# Substitutions in a minibinder against a PadR family regulator

The target is a DNA-binding PadR family transcriptional regulator from Actinoplanes.

Target sequence: MAAALGDILLVLLSREPRSVLDLRQGYADLFGDRPVPDVIRIVAALTRLERGGFIRTVAWDPGSRSGARRVVALTPAGQRRQQTWLLDPPPDVDRSEVYARAMLAVAYADRDTFDGAIGACRKVVDRQRSAIEDRTGAAGPVQGARASFEVAALTSLGGWLHHLRDTLP

Starting binder sequence: DDDDEDELAEALRVVLADFPDDDEGLELKEEIASRAFRVYARGSLAAAYRELLRFFRRNDLPGLEEALREYIRRNR

Predicted starting complex, target first:
């Protein structure tokens, strides 16, 4: 299950107000090889977040090619939502989303939220790995090979998460 | 069909599909989308369409105006 764009945008706003294009660039800088969301999707998500009270527009200039831009900032509710989101990965989160959450935490989270988010991701990864190991005792050779690949991938991801907590300040 | 917000986003995606993703194109897409969603948030899908048609006319963008009128006609 992929992370919702709205929650990613809230994390990207956690340190300072940003324009739509700054948010797009921040996404691209962090996730390099992923398709970057188009501007229309970002604007729609921000509109939804503003209606929900999670962001507010702090500068706005309609209709000029001179470069005036909408700049948005988190509200206190938006700050709480992005922190809670980082700290509470779903139990069925896929490896790609674990990577995204970890990288968002590296780039934007304060120390306490970073430690909590990485710890929560490690717990989910460990539980997923254990669940696969419990299911595969008598599996056939293809299913056994698939399971061993998944276990190895989850083991590597867990090790990487552990490394992040131990080496980053 | 679904949420009016999703319909506005799709209309913009279709109408603006030929814009390149260079700096100028992205800025124009942002301006057009922001204008439409600002009107949508205070009003309706219909109000957002009217604002877009007015914007395209005022800015001498007849190709975009025609594309939006065609989209609206086909998706009523």
């Amino acid at each position: 299950m992929a992370a919702a764009l709205g929650d990613i945008l809230l994390v990207l706003l956690s340190r300072e107000p940003r324009s739509v294009l700054d948010l797009r660039q921040g996404y691209a800088d962090l996730f390099g090889d992923r398709p970057v969301p188009d501007v229309i999707r970002i604007v729609a998500a921000l509109t939804r977040l503003e209606r929900g009270g999670f962001i507010r527009t702090v500068a706005w200039d309609p209709g000029s090619r001179s470069g005036a831009r909408r700049v948005v900032a988190l509200t206190p509710a938006g700050q709480r939502r992005q922190q809670t989101w980082l700290l509470d990965p779903p139990p069925d989160v896929d490896r790609s989303e674990v990577y995204a959450r970890a990288m968002l935490a590296v780039a934007y989270a304060d120390r306490d939220t970073f430690d909590g988010a990485i710890g929560a991701c490690r717990k989910v990864v460990d539980r997923q790995r254990s669940a696969i190991e419990d299911r595969t005792g008598a599996a056939g050779p293809v299913q056994g090979a698939r399971a061993s690949f998944e276990v190895a991938a989850l083991t590597s991801l867990g090790g990487w998460l552990h490394h992040l907590r131990d080496t980053l300040p | 069909d679904d949420d009016d917000e999703d319909e506005l986003a799709e209309a913009l995606r279709v109408v603006l599909a030929d814009f390149p993703d260079d700096d100028e194109g992205l800025e124009l897409k942002e301006e057009i989308a922001s204008r439409a969603f600002r009107v949508y948030a205070r009003g309706s899908l219909a109000a957002a369409y009217r604002e877009l048609l007015r914007f395209f006319r005022r800015n001498d963008l007849p190709g975009l105006e025609e594309a939006l009128r065609e989209y609206i006609r086909r998706n009523r």

All structures and binding effects described here are computed predictions, not laboratory measurements.

## Step 1: arginine 13 to lysine

For this binder, arginine 13 to lysine is predicted to help binding. In the binder's first helix, Arg13 only grazes target Ile40, while Lys13 sits near the like-charged target Arg41. Binder Arg38 also loses contact with target Trp60. These changes do not explain the gain, but the variant becomes the parent sequence, the baseline for the next step.

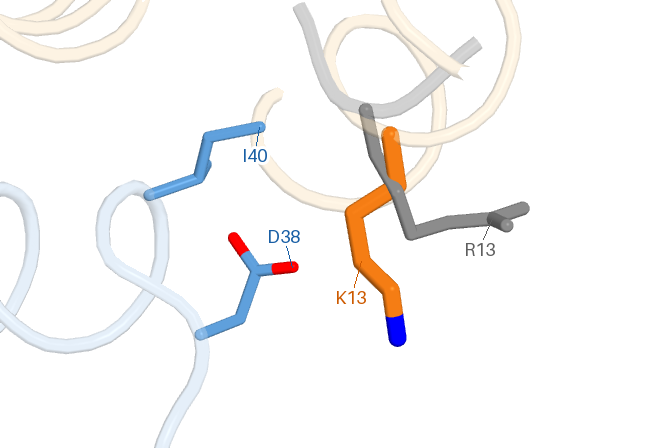
Arginine 13 to lysine, with the old side chain in gray, the new one in orange, and target Asp38 and Ile40 in blue. Throughout, dashed lines are the polar contacts of just the one model drawn; only those that persist from model to model count as bonds in the text.

## Step 2: phenylalanine 37 to tryptophan

I'd call phenylalanine 37 to tryptophan a heavy loser for predicted binding. From the second helix, Phe37 rests against target Ala44 and Thr47. Tryptophan keeps both and adds Val43, while binder Lys29 gains a salt bridge to target Asp38. More contact need not mean better fit, and the larger ring may sit poorly on this helical surface. Phe37 stays.

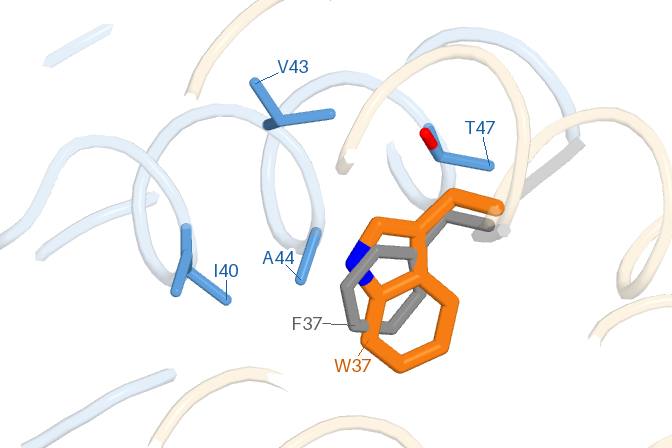
Phenylalanine 37 to tryptophan, with target Ile40, Val43, Ala44 and Thr47.

## Step 3: serine 34 to threonine

Serine 34 to threonine brings no real change in predicted engagement of the target. Ser34, in the second helix, brushes target Val43 and Arg70, and threonine just as lightly brushes Val43 and Ala68. Binder Glu31 and Arg38 pick up contacts with target Ala68 and Trp60, respectively, without evident benefit. Serine is retained.

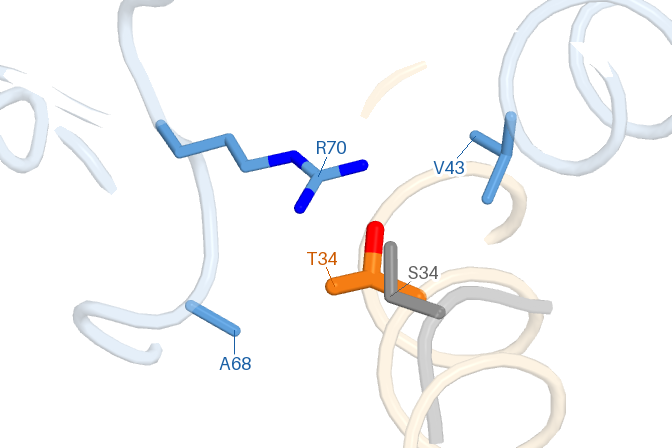
Serine 34 to threonine, with target Val43, Ala68 and Arg70.

## Step 4: glutamate 30 to histidine and alanine 41 to tyrosine

With glutamate 30 to histidine and alanine 41 to tyrosine, both in the second helix, predicted affinity declines sharply. His30 keeps glutamate's contact with target Val20 and adds Val43. Where Ala41 skims target Thr47 and Arg51, tyrosine lies against both and Arg48, and the residue hydrogen-bonds with target Ala44, Arg48 and Arg51. The richer contacts do not explain the loss, and neither substitution can be blamed alone. Both are dropped.

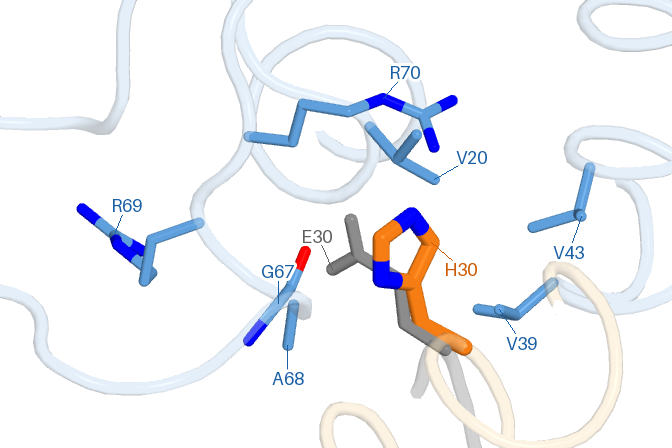
Glutamate 30 to histidine, with target residues including Val20, Val39 and Val43.

## Step 5: alanine 33 to arginine

Against the target, the alanine 33 to arginine variant is predicted to perform far worse than the parent sequence. Ala33, in the second helix, nestles against target Ile40 and Val43. Arginine finds no stable partner, and the binder docks differently. A long, charged side chain probably cannot fit this close, nonpolar contact, so alanine stays.

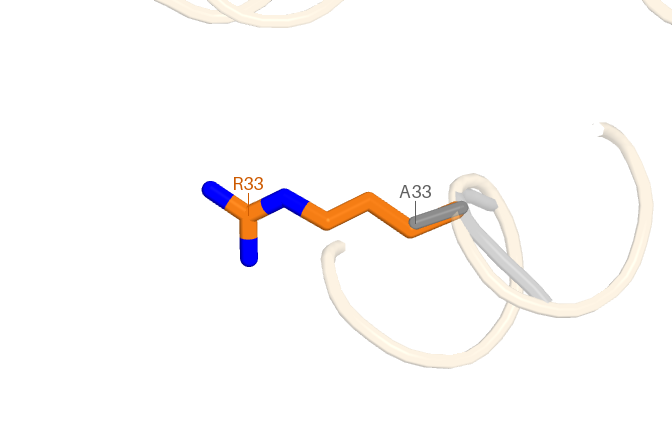
Alanine 33 to arginine, with the old binder laid onto the new pose and no target residue near enough to draw.

## Step 6: alanine 33 to methionine

Alanine 33 to methionine is expected to hinder binding severely, and it is discarded. In place of alanine's fit against target Ile40 and Val43, the model cannot settle on a reliable complex. Methionine is nonpolar, so its failure alongside arginine's suggests that size is the limit here.

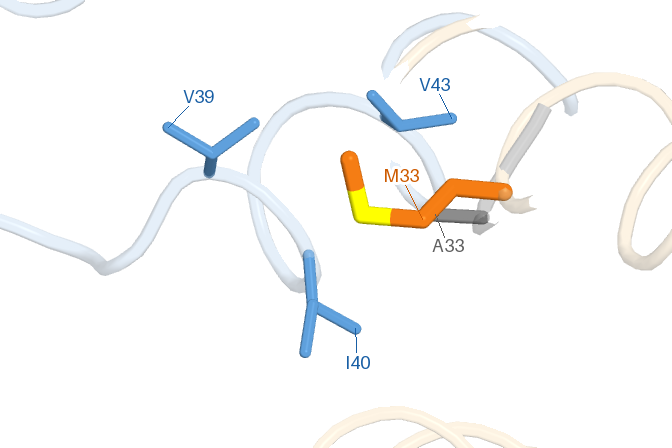
Alanine 33 to methionine, with target Val39, Ile40 and Val43.

## Step 7: alanine 9 to tryptophan and leucine 26 to isoleucine

I'd call alanine 9 to tryptophan with leucine 26 to isoleucine a major setback for modelled binding. In the first helix, Trp9 extends alanine's contact with target Arg41 to Ile40. In the second, Ile26 touches target Leu21 and Val39, as leucine does. Tryptophan's bulk or isoleucine's weaker preference for helices could be responsible, but the pair cannot be separated. Neither is kept.

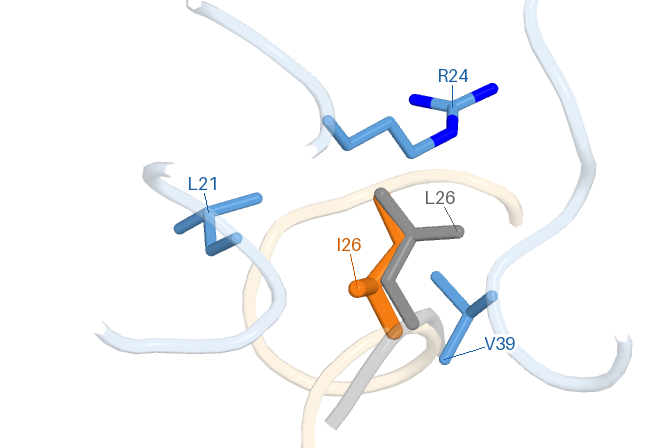
Leucine 26 to isoleucine, with target Leu21, Arg24 and Val39.

## Step 8: glutamate 5 to histidine and leucine 12 to tyrosine

Glutamate 5 to histidine with leucine 12 to tyrosine causes a large loss in predicted engagement. In the parent sequence's first helix, Glu5 forms a salt bridge with target Arg48, and Leu12 leans on target Ile40. The variant cannot be placed on the target with any certainty. Removing the charge, enlarging the leucine, or both may be at fault, and both substitutions are set aside.

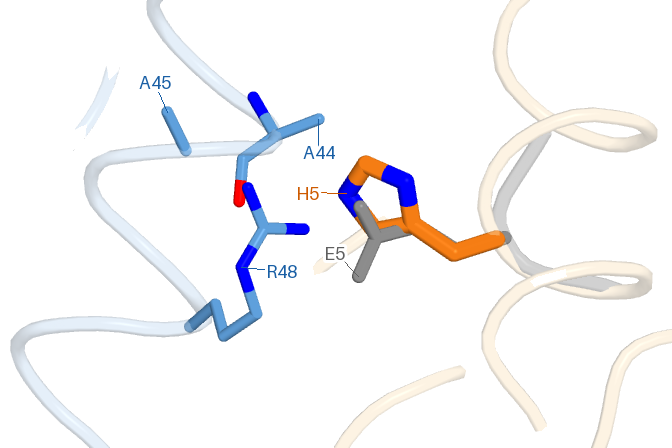
Glutamate 5 to histidine, with the variant laid onto the earlier design's pose beside target Ala44, Ala45 and Arg48.

## Step 9: aspartate 6 to glutamate

For the aspartate 6 to glutamate variant, predicted affinity holds steady. Asp6, in the first helix, forms a salt bridge with target Arg41, which the longer glutamate only grazes. New contacts may compensate: binder Lys29 pairs with target Asp38, and binder Ala41 meets target Arg51. The parent sequence is unchanged.

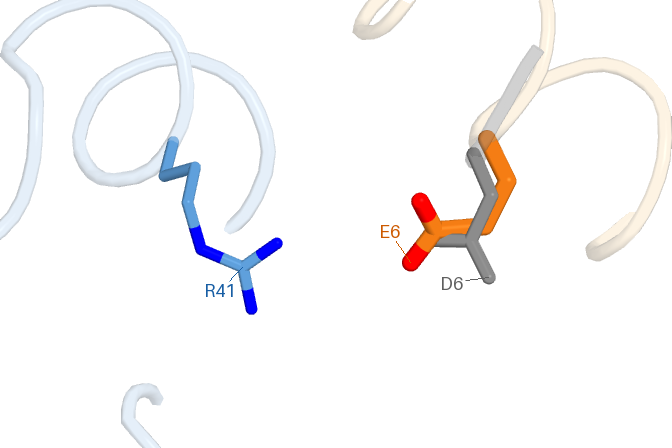
Aspartate 6 to glutamate, with target Arg41.

## Step 10: lysine 13 to arginine and glutamate 30 to alanine

The variant combining lysine 13 to arginine with glutamate 30 to alanine is predicted to outperform the parent sequence, and it takes over that role. Whereas Lys13 sits near the positive target Arg41, the restored Arg13 forms a salt bridge with target Asp38 and lies against Ile40. Ala30 keeps the contact with target Val20. Binder Glu31 and Ser34 now reach target Trp60, the glutamate with a hydrogen bond, while binder Ala33 loses target Ile40.

This variant differs from the starting design only at position 30, so its predicted advantage over that design belongs to alanine. A small, helix-favoring side chain plausibly suits the nonpolar valine better than a carboxylate does. Whether restoring arginine also helps is unresolved.

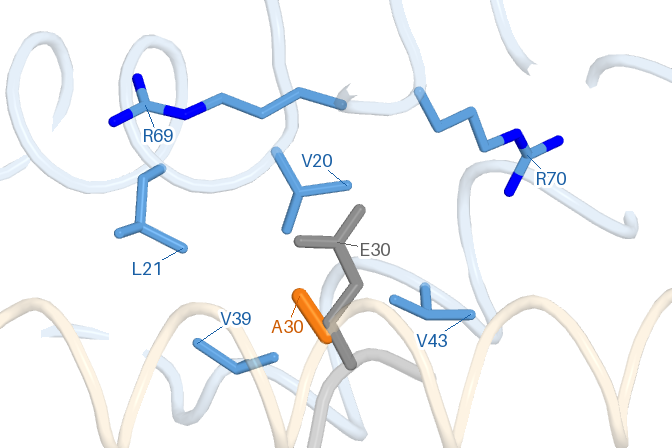
Glutamate 30 to alanine, with target residues including Val20, Leu21, Val39 and Val43.

## Step 11: glutamate 5 to arginine

For this binder, glutamate 5 to arginine is predicted to hinder binding greatly. Arg5 touches target Ala44, but puts a positive charge beside target Arg48 where Glu5 makes a salt bridge. Binder Arg13 also loses its target contacts, and binder Glu31 its hydrogen bond to target Trp60. Trading attraction for repulsion is the likely cause, and the histidine variant in step 8 likewise lacks the negative charge. Glu5 stays.

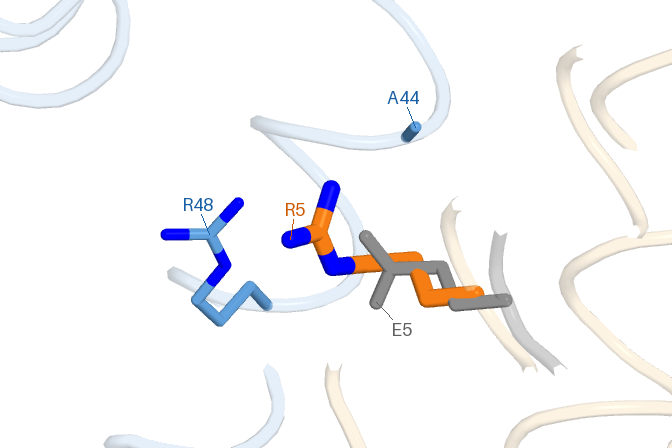
Glutamate 5 to arginine, with target Ala44 and Arg48.

## Step 12: alanine 48 to glycine

I'd call alanine 48 to glycine neutral for predicted binding. Neither residue, in the binder's third helix, makes lasting contact with the target. Glycine tends to loosen helices, but no cost shows here. With nothing gained, alanine remains.

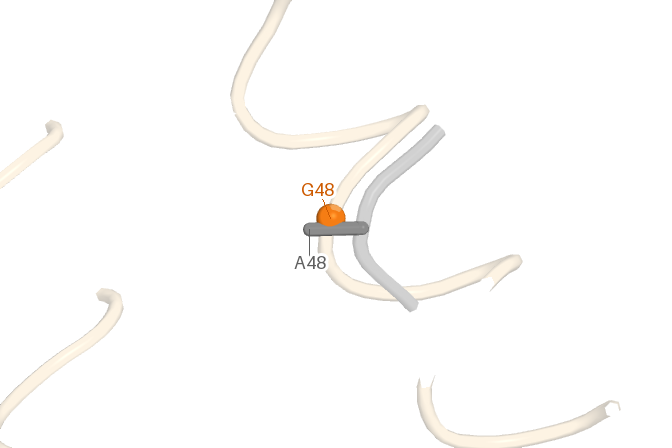
Alanine 48 to glycine, with no target residue near enough to draw.

## Step 13: arginine 35 to methionine and arginine 38 to tyrosine

Arginine 35 to methionine with arginine 38 to tyrosine leaves computed engagement about the same. Both second-helix positions face a target loop. Arg35 touches target Pro62 and hydrogen-bonds to its backbone, whereas methionine only skims target Trp60 and Gly63. Tyr38 keeps arginine's contact with Trp60 and adds Pro62, while binder Glu31 lets go of Trp60. Aromatic packing may offset the lost hydrogen bonds. The pair is not carried forward.

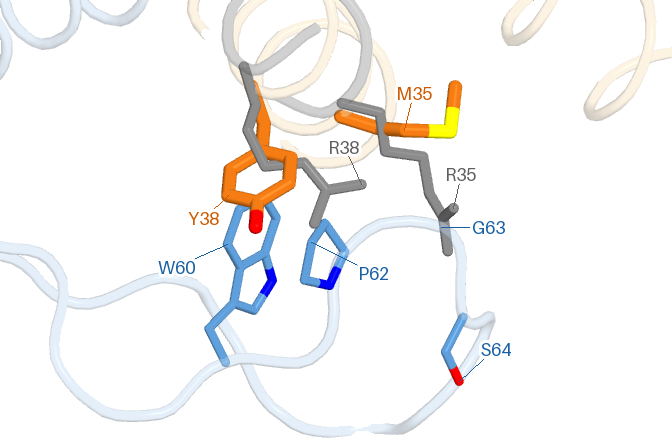
Arginine 35 to methionine and arginine 38 to tyrosine, with target Trp60, Pro62, Gly63 and Ser64.

## Step 14: phenylalanine 37 to leucine

For the phenylalanine 37 to leucine variant, predicted affinity falls steeply. Leucine touches the same target residues, Val43, Ala44 and Thr47, and binder Arg38 even gains a salt bridge to target Glu50. Since the larger tryptophan also fares badly, this surface seems to favor the size and flat shape of a phenyl ring. Phe37 is kept.

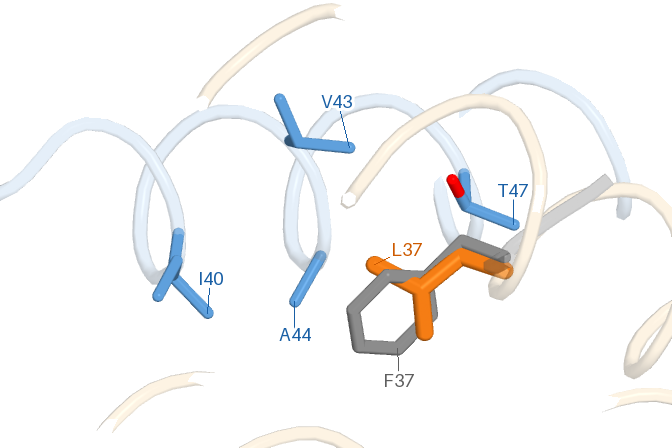
Phenylalanine 37 to leucine, with target Ile40, Val43, Ala44 and Thr47.

## Step 15: proline 20 to methionine

The proline 20 to methionine variant is predicted to bind less well than the parent sequence, so proline stays. Neither residue at this binder loop position holds a contact with the target, yet binder Glu31 loses its hold on target Trp60. Proline's rigidity may help position the second helix.

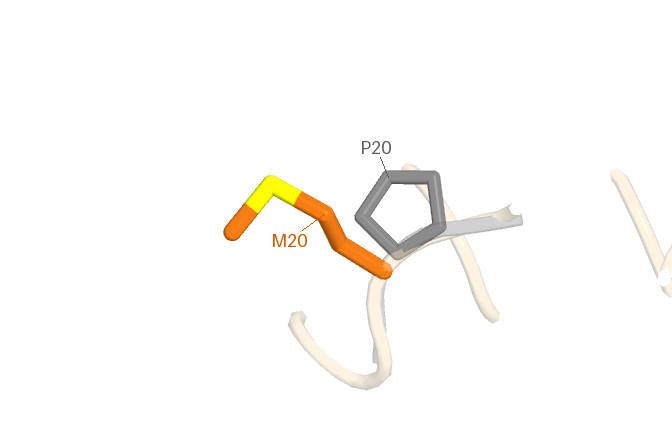
Proline 20 to methionine, with no target residue near enough to draw.

## What this target wants from a binder

The best design overall comes from step 10. It has a confidently modelled interface and is predicted to bind better than the starting design, with glutamate 30 to alanine as its only net substitution.

Final binder sequence: DDDDEDELAEALRVVLADFPDDDEGLELKAEIASRAFRVYARGSLAAAYRELLRFFRRNDLPGLEEALREYIRRNR

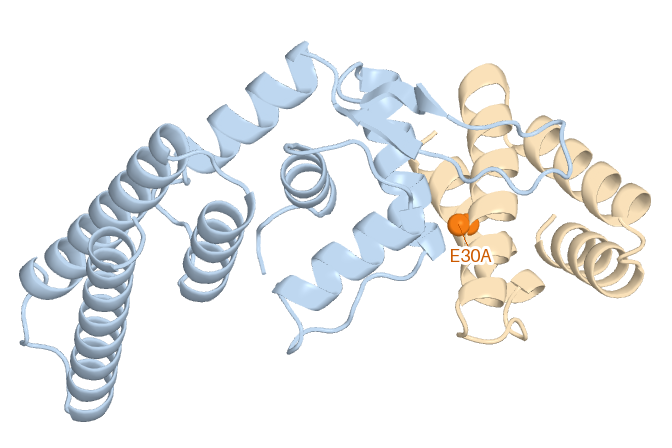
The final complex, with the target in pale blue, the binder in pale orange, and the side chain that differs from the start as orange spheres.

The predictions favor a closely fitted nonpolar face on the binder's second helix: small side chains at 30 and 33 against target Val20 and Val43, and phenylalanine at 37 against target Val43, Ala44 and Thr47. Binder Leu12 and Leu26 add contacts with target Ile40 and Leu21, though neither is tested alone.

Around this core, they favor a negative charge at binder position 5, facing target Arg48. Binder Glu27 and Arg13 also form salt bridges, with target Arg69 and Asp38, although lysine at 13 does better when position 30 is glutamate. Binder positions 31, 34, 35 and 38 meet the target loop carrying Trp60 and Pro62, and the last three tolerate the substitutions tried.

The predictions argue against enlarging binder Ala33, swapping Phe37 for a larger or smaller nonpolar residue, making position 5 positive, or replacing the loop's Pro20. Bulky substitutions that add contacts repeatedly appear in poorer variants, so the models favor a close fit and complementary charge over extra contact.